# Nanobody variants against a Butyrivibrio ferric uptake regulator family protein

Target, a ferric uptake regulator family protein from Butyrivibrio: MSNEFVISLLKDKGFRITKQRKLIIDIILSSDGASCKEIYHKVSAKDKTVGSATVYRMIRLLEDIGVLKHVDMIALQGR

Starting nanobody (VHH), numbered sequentially along the chain: EVQLVESGGGLVQAGGSLRLSCAASGFTLSSRSMYWYRQAPGKQRVVVASINIGGSTQYSNSVKGRFTISRDNAKNTVYLQMNSLKPEDTAVYYCARPGDRVRSFLWHWGQGTQVTVSS

This is the structural model for those sequences.
């Protein structure tokens, strides 16, 4: 799943794509099989201002729009 | 009134091909991004492909190289050409259009068409 696809889908769903949101999306899409906590640690390592709630909210959003399957770890749809 | 009607689903052997159609009415097809989603039994609905206003296409990793989304603006119809079908492609396929930002934030969905791929 390309970052371009996810970003276009989010824009069509009415979401604004900030630099912070793009960072989180990029890390999620490159981290198949990672736990939500692992995603947060990777994001936090690059931008200390990003809280865990922001990361978890983005994961939930990607699940809701059909990009991710809901599990305790990241599972990109159609692997 | 916006309406989307899918057709072209059916039963096909693994390795086979199907072409899905989505007839749109109530809006100009070329003025909107269009999407195909699918929902396998007991699973959530997931995105498969998109075509934007400019005609650029995007695919999920599971279908990239096998599926092709296209549109015919004269017929106001979106297509999904599905080649090299696998049992994992078995799902109800939905055509979808984003909501109107000004007056509606709900997406428009068709009723779906069943695709069954036997081994």
């Amino acid at each position: 799943m390309s970052n371009e696809f996810v970003i276009s889908l989010l824009k069509d769903k009415g979401f604004r794509i900030t630099k912070q949101r793009k960072l989180i999306i990029d890390i999620i899409l490159s981290s198949d099989g990672a736990s939500c906590k692992e995603i947060y640690h990777k994001v936090s390592a690059k931008d200390k201002t990003v809280g865990s709630a922001t990361v978890y909210r983005m994961i939930r959003l990607l699940e809701d729009i059909g990009v991710l399957k809901h599990v305790d770890m990241i599972a990109l749809q159609g692997r | 009134e916006v309406q989307l009607v899918e057709s072209g689903g059916g039963l096909v052997q693994a390795g086979g091909s199907l072409r899905l159609s989505c007839a749109a009415s109530g809006f100009t097809l070329s003025s909107r991004s269009m999407y195909w989603y699918r929902q396998a039994p007991g699973k959530q609905r997931v995105v498969v492909a998109s075509i934007n206003i400019g005609g650029s296409t995007q695919y999920s990793n599971s279908v990239k190289g096998r599926f092709t989304i296209s549109r015919d603006n004269a017929k106001n119809t979106v297509y999904l050409q599905m080649n090299s079908l696998k049992p994992e492609d078995t799902a109800v396929y939905y055509c979808a259009r984003p909501g109107d930002r000004v007056r509606s934030f709900l997406w428009h969905w068709g009723q779906g068409t069943q695709v069954t791929v036997s081994s």

All structures and binding effects were predicted rather than measured, and may be mistaken.

## 1. p.Ser33Trp

The CDR1 change p.Ser33Trp ranked far worse than the starting design, which remained the baseline. Serine had only grazed target Asp12, and the variant could not be placed reliably. The bulky indole may not have fitted there.

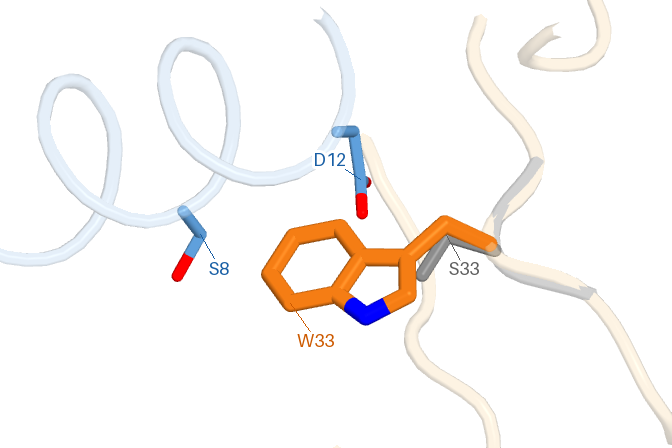
The p.Ser33Trp variant overlaid on the baseline pose, with the old side chain gray, the new one orange, and target Ser8 and Asp12 blue. These views use one predicted model apiece and draw its polar contacts as dashes; only those that persist from model to model count as bonds in the text.

## 2. p.Gln58Gly and p.Trp107Leu

Combining p.Gln58Gly in CDR2 with p.Trp107Leu in CDR3 weakened the modelled interaction. Glutamine had hydrogen-bonded to target Ser2 and rested against Phe5, while tryptophan had covered target Leu9, Asp12 and Lys13. No dependable pose emerged, but either smaller residue could have sacrificed contact surface.

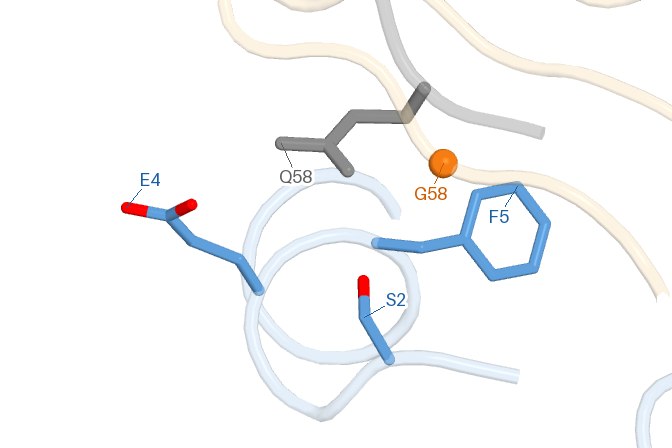
The p.Gln58Gly site with target Ser2, Glu4 and Phe5.

## 3. p.Gln58Met and p.Val102Pro

With p.Gln58Met in CDR2 and p.Val102Pro in CDR3, the modelled interface improved greatly, and this variant became the baseline. Methionine gave up the hydrogen bond to target Ser2 but lay along the target helix at Glu4, Phe5 and Ser8. Proline brushed target Lys13 and Gly14, whereas valine had made no lasting contact. Binder Tyr35 lost contact with target Phe5. Flexible nonpolar packing, a stiffer loop or both may have helped; their contributions were not separated.

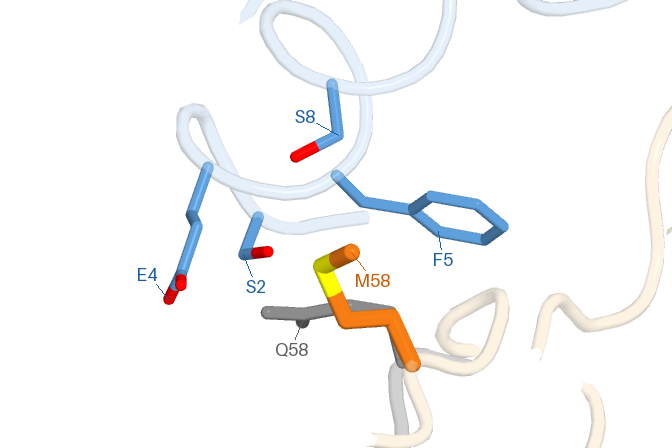
The p.Gln58Met site with target Ser2, Glu4, Phe5 and Ser8.

## 4. p.Tyr35Asp and p.Ser50Leu

Together, p.Tyr35Asp in CDR1 and p.Ser50Leu in CDR2 made binding much less likely, by the model. Tyrosine had contacted target Leu9 and hydrogen-bonded to Asp12, and serine had adjoined target Phe5. The new pose was uncertain. Aspartate may have repelled target Asp12, or leucine may have crowded Phe5.

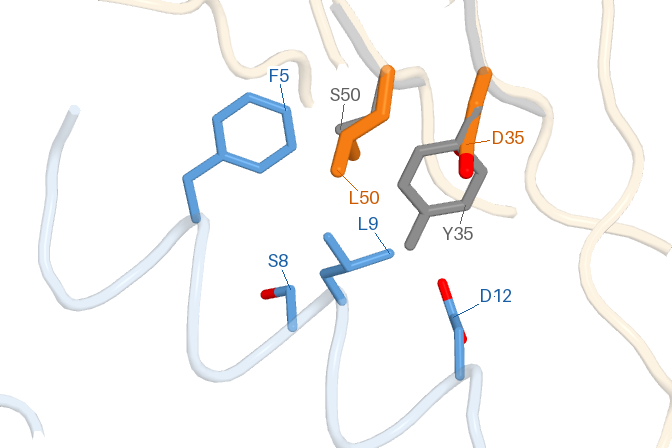
The p.Tyr35Asp and p.Ser50Leu changes overlaid on the baseline pose, with target Phe5, Ser8, Leu9 and Asp12.

## 5. p.Pro98Phe and p.Trp107Leu

The CDR3 pair p.Pro98Phe and p.Trp107Leu ranked far below the baseline. Both original residues had rested against target Asp12, with tryptophan also reaching Leu9 and Lys13. Without a reliable pose, altered loop shape and lost aromatic surface both remained possible causes.

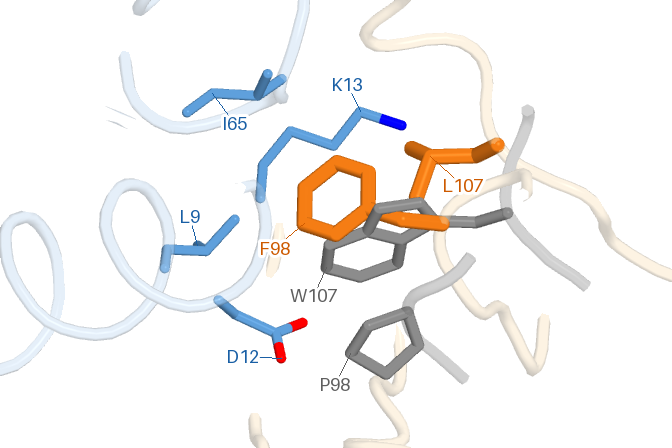
The p.Pro98Phe and p.Trp107Leu sites with target Leu9, Asp12, Lys13 and Ile65.

## 6. p.Met58Ile

The modelled interface deteriorated sharply with p.Met58Ile in CDR2. Isoleucine kept contact with target Glu4 and Phe5 but not Ser8, and the nanobody shifted. Binder Tyr35 lost its packing against target Leu9 and Asp12, and binder Tyr37 its hydrogen bond to the target Ile65 backbone. New CDR3 contacts with target Leu9 and Lys13 did not compensate. Branching near the backbone may have suited this helix face less than methionine's flexible chain.

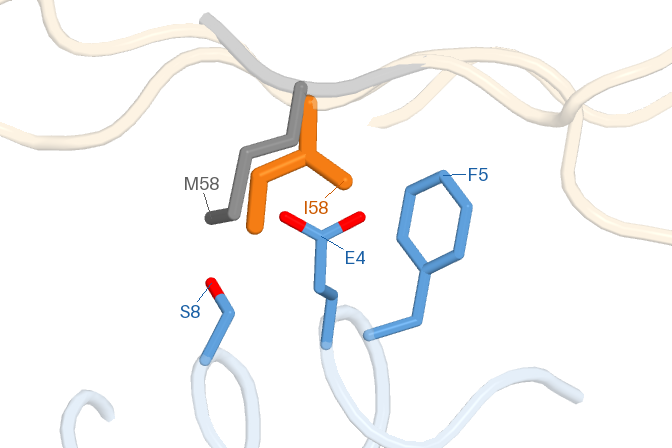
The p.Met58Ile site with target Glu4, Phe5 and Ser8, the old binder overlaid on the new pose.

## 7. p.Ser33Gly

In CDR1, p.Ser33Gly made the modelled interaction weaker. In this baseline, serine hydrogen-bonded to target Asp12, whereas glycine made no persistent contact. Losing the hydroxyl or loosening the backbone could have accounted for the decline.

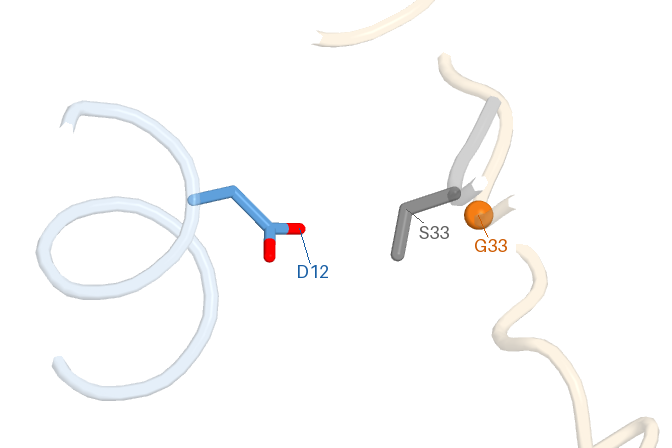
The p.Ser33Gly site with target Asp12.

## 8. p.Tyr35Phe and p.Met58Ile

Pairing p.Tyr35Phe in CDR1 with p.Met58Ile in CDR2 gave a much worse ranking. Phenylalanine lacked the hydroxyl for bonding to target Asp12, and isoleucine replaced the methionine that had spanned target Glu4, Phe5 and Ser8. The pose was unresolved. Because p.Met58Ile alone had been very costly, the hydroxyl's importance remained unclear.

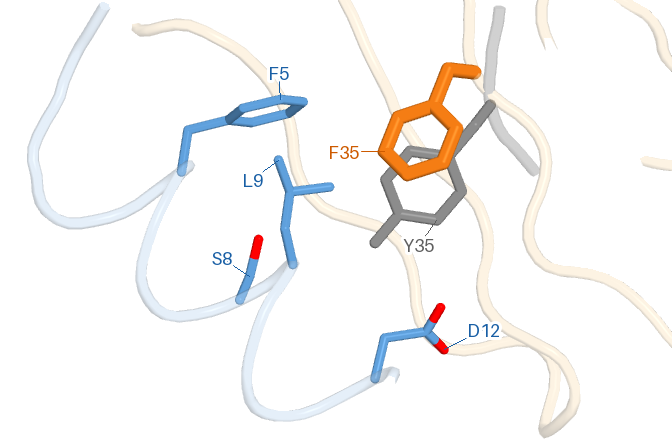
The p.Tyr35Phe site with target Phe5, Ser8, Leu9 and Asp12.

## 9. p.Tyr59Leu and p.Pro98His

A variant carrying p.Tyr59Leu in CDR2 and p.Pro98His in CDR3 was far less likely to bind, by the model. Tyrosine had only skimmed target Phe5, while proline had sat against target Asp12. No trustworthy arrangement was found, and this trial could not apportion the loss.

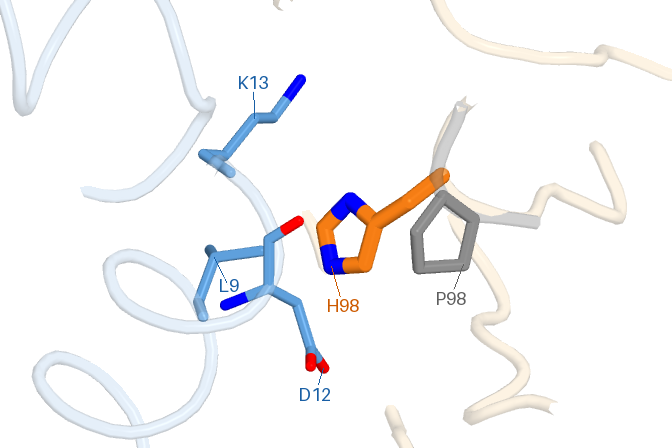
The p.Pro98His change overlaid on the baseline pose, with target Leu9, Asp12 and Lys13.

## 10. p.Phe105Pro and p.Trp107Phe

The CDR3 changes p.Phe105Pro and p.Trp107Phe greatly weakened the modelled interaction. Binder position 105 exchanged packing against target Lys13 and Phe15 for a backbone hydrogen bond to Lys13, which binder Leu106 also gained. The new Phe107 retained target Leu9 and Lys13 and reached Ile65, but lost Asp12. Binder Val47 also parted from target Leu9. The added hydrogen bonds apparently could not replace the lost packing.

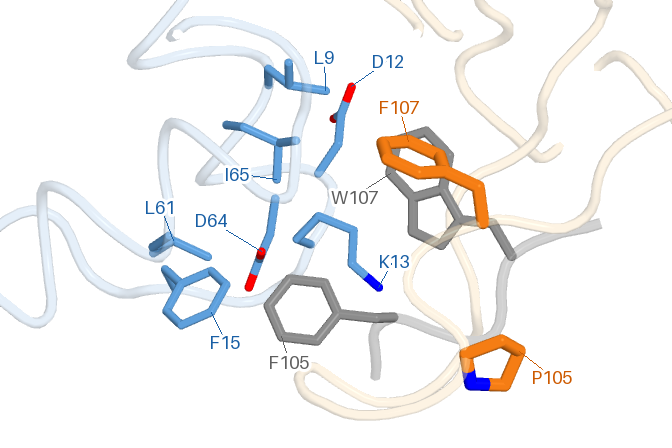
The p.Trp107Phe and p.Phe105Pro sites with target Leu9, Asp12, Lys13, Phe15 and Ile65.

## 11. p.Arg103Tyr

The CDR3 variant p.Arg103Tyr ranked worse than the baseline. Arginine had formed a backbone-to-backbone hydrogen bond with target Lys13 and contacted Gly14 and Phe15, although it lay near the similarly charged target Arg21. Tyrosine merely grazed target Gly14, so any relief of repulsion seemingly fell short of offsetting the lost contacts.

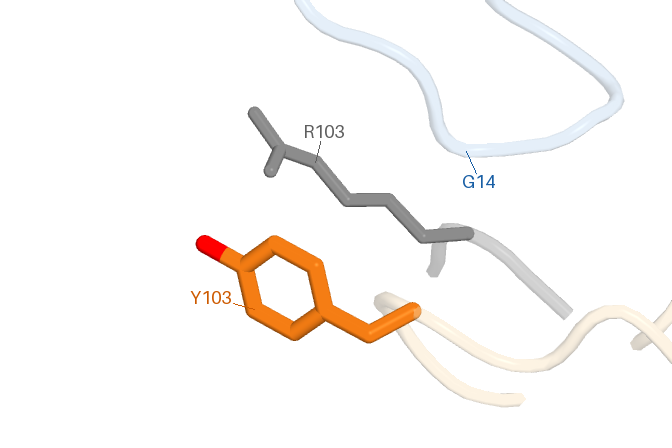
The p.Arg103Tyr site with target Gly14, the old binder overlaid on the new pose.

## 12. p.Trp107Asn

After p.Trp107Asn in CDR3, the modelled interface deteriorated severely. A hydrogen bond to target Lys13 replaced the indole's packing across Leu9, Asp12 and Lys13. The backbones of binder Phe105 and Leu106 also bonded to that lysine, while binder Pro98 lost contact with target Asp12. This suggested that the patch favored a broad ring over extra polar contacts.

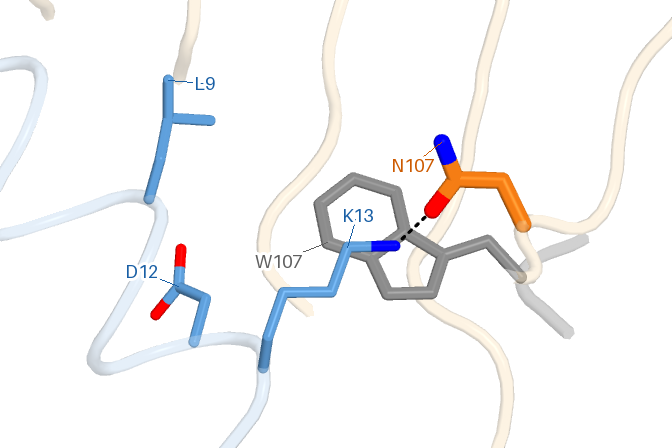
The p.Trp107Asn site with target Leu9, Asp12 and Lys13.

## 13. p.Trp107Glu

At the same position, p.Trp107Glu made predicted binding much less likely. Glutamate could in principle have paired with target Lys13, but no credible pose resulted. It probably covered target Leu9 poorly compared with tryptophan, and may have repelled Asp12.

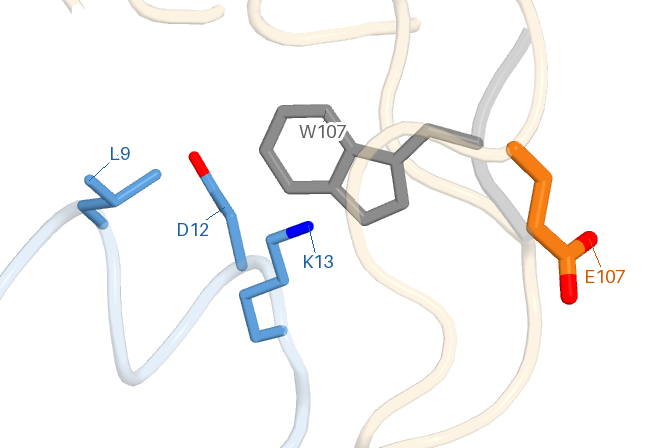
The p.Trp107Glu variant overlaid on the baseline pose, with target Leu9, Asp12 and Lys13.

## 14. p.Ser50Tyr

With p.Ser50Tyr in CDR2, the modelled interaction became far weaker. Serine had fitted against target Phe5, whereas the variant's placement was uncertain. There may have been too little room for another aromatic ring.

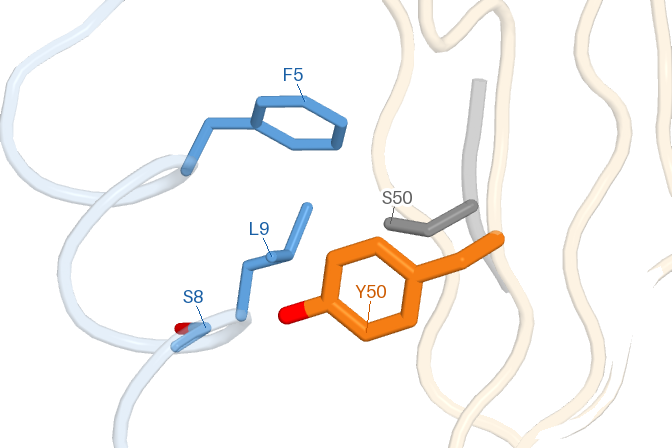
The p.Ser50Tyr site with target Phe5, Ser8 and Leu9.

## 15. p.Pro98Ile and p.Arg103Tyr

Introducing p.Pro98Ile and p.Arg103Tyr into CDR3 lowered the ranking steeply. Proline had contacted target Asp12, and arginine the target stretch from Lys13 to Phe15; their replacements could not be positioned reliably. The drop exceeded that for p.Arg103Tyr alone, suggesting an added cost from replacing proline.

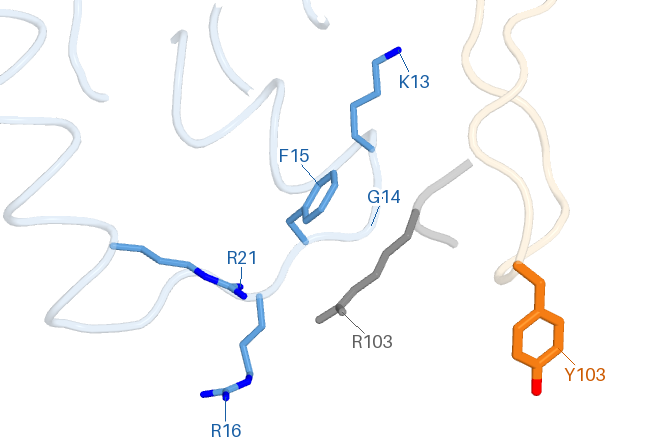
The p.Arg103Tyr change overlaid on the baseline pose, with target Lys13, Gly14, Phe15 and Arg21.

## 16. p.Arg103Pro

The CDR3 change p.Arg103Pro strengthened the modelled interaction and was carried into the baseline. Proline made no sustained target contact, giving up arginine's contacts with target Lys13, Gly14 and Phe15 and its proximity to Arg21. Binder Tyr35 regained target Phe5, while binder Ser33 lost its hydrogen bond to target Asp12. Charge removal alone could not explain the gain, since tyrosine had also removed the charge. Proline may have favorably restrained the loop beside binder Pro102.

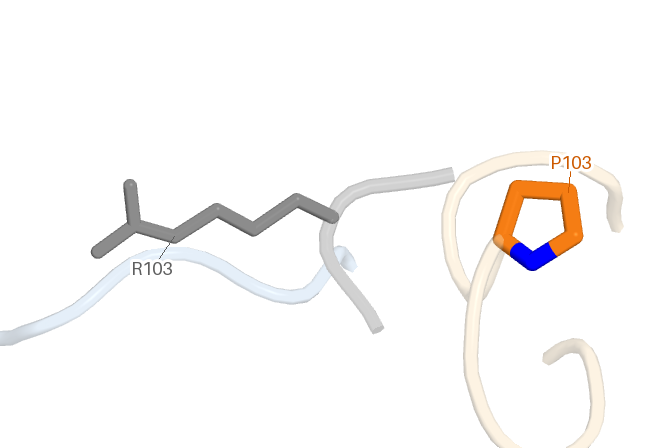
The p.Arg103Pro site, the old binder overlaid on the new pose, with no target residue near enough to draw.

## 17. p.Pro98His

On its own, p.Pro98His in CDR3 ranked far worse than the new baseline. Proline had rested against target Asp12, and the histidine variant yielded no reliable pose. As with the other replacements here, greater bulk or lost backbone restraint was a plausible cause.

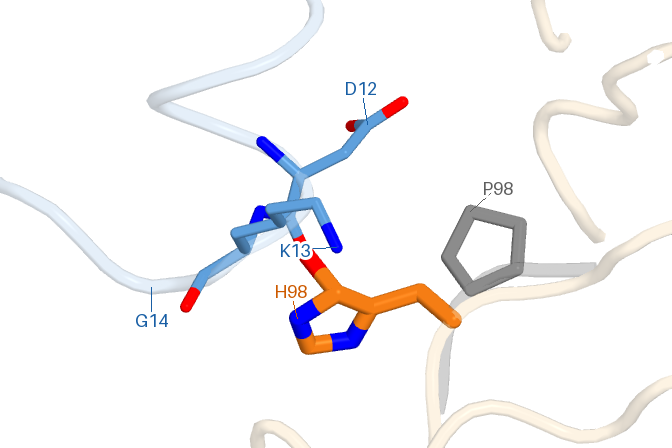
The p.Pro98His site with target Asp12, Lys13 and Gly14.

## Final design and target preferences

The best design carried p.Gln58Met, p.Val102Pro and p.Arg103Pro. It ranked far better than the start, and its interface was predicted with moderate confidence.

Final sequence: EVQLVESGGGLVQAGGSLRLSCAASGFTLSSRSMYWYRQAPGKQRVVVASINIGGSTMYSNSVKGRFTISRDNAKNTVYLQMNSLKPEDTAVYYCARPGDRPPSFLWHWGQGTQVTVSS

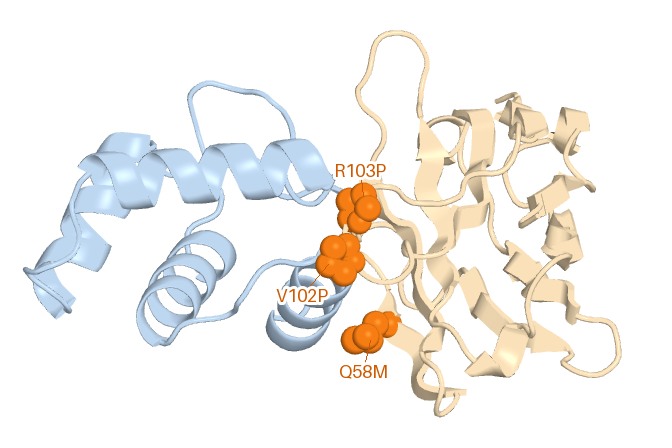
The final complex, with the target pale blue, the binder pale orange and side chains differing from the start as orange spheres.

The predictions favored close packing along the target helix from Glu4 to Lys13. On the binder, this meant flexible, unbranched Met58 against target Glu4 and Phe5, broad aromatic Trp107 across target Leu9, Asp12 and Lys13, and compact Pro98 beside target Asp12. Binder Tyr35 combined ring packing with a hydrogen bond to target Asp12, though it was never varied alone. Serine was preferred at binder positions 33 and 50, and proline at 103 alongside Pro102.

The untested framework residues Tyr37, Gln44 and Val47 added hydrogen bonds to the target backbone between Glu63 and His70. The predictions disfavored bulky rings at binder positions 33, 50 and 98, glycine at 33, isoleucine at 58, tyrosine at 103, and trading the Trp107 ring for a small polar or acidic side chain.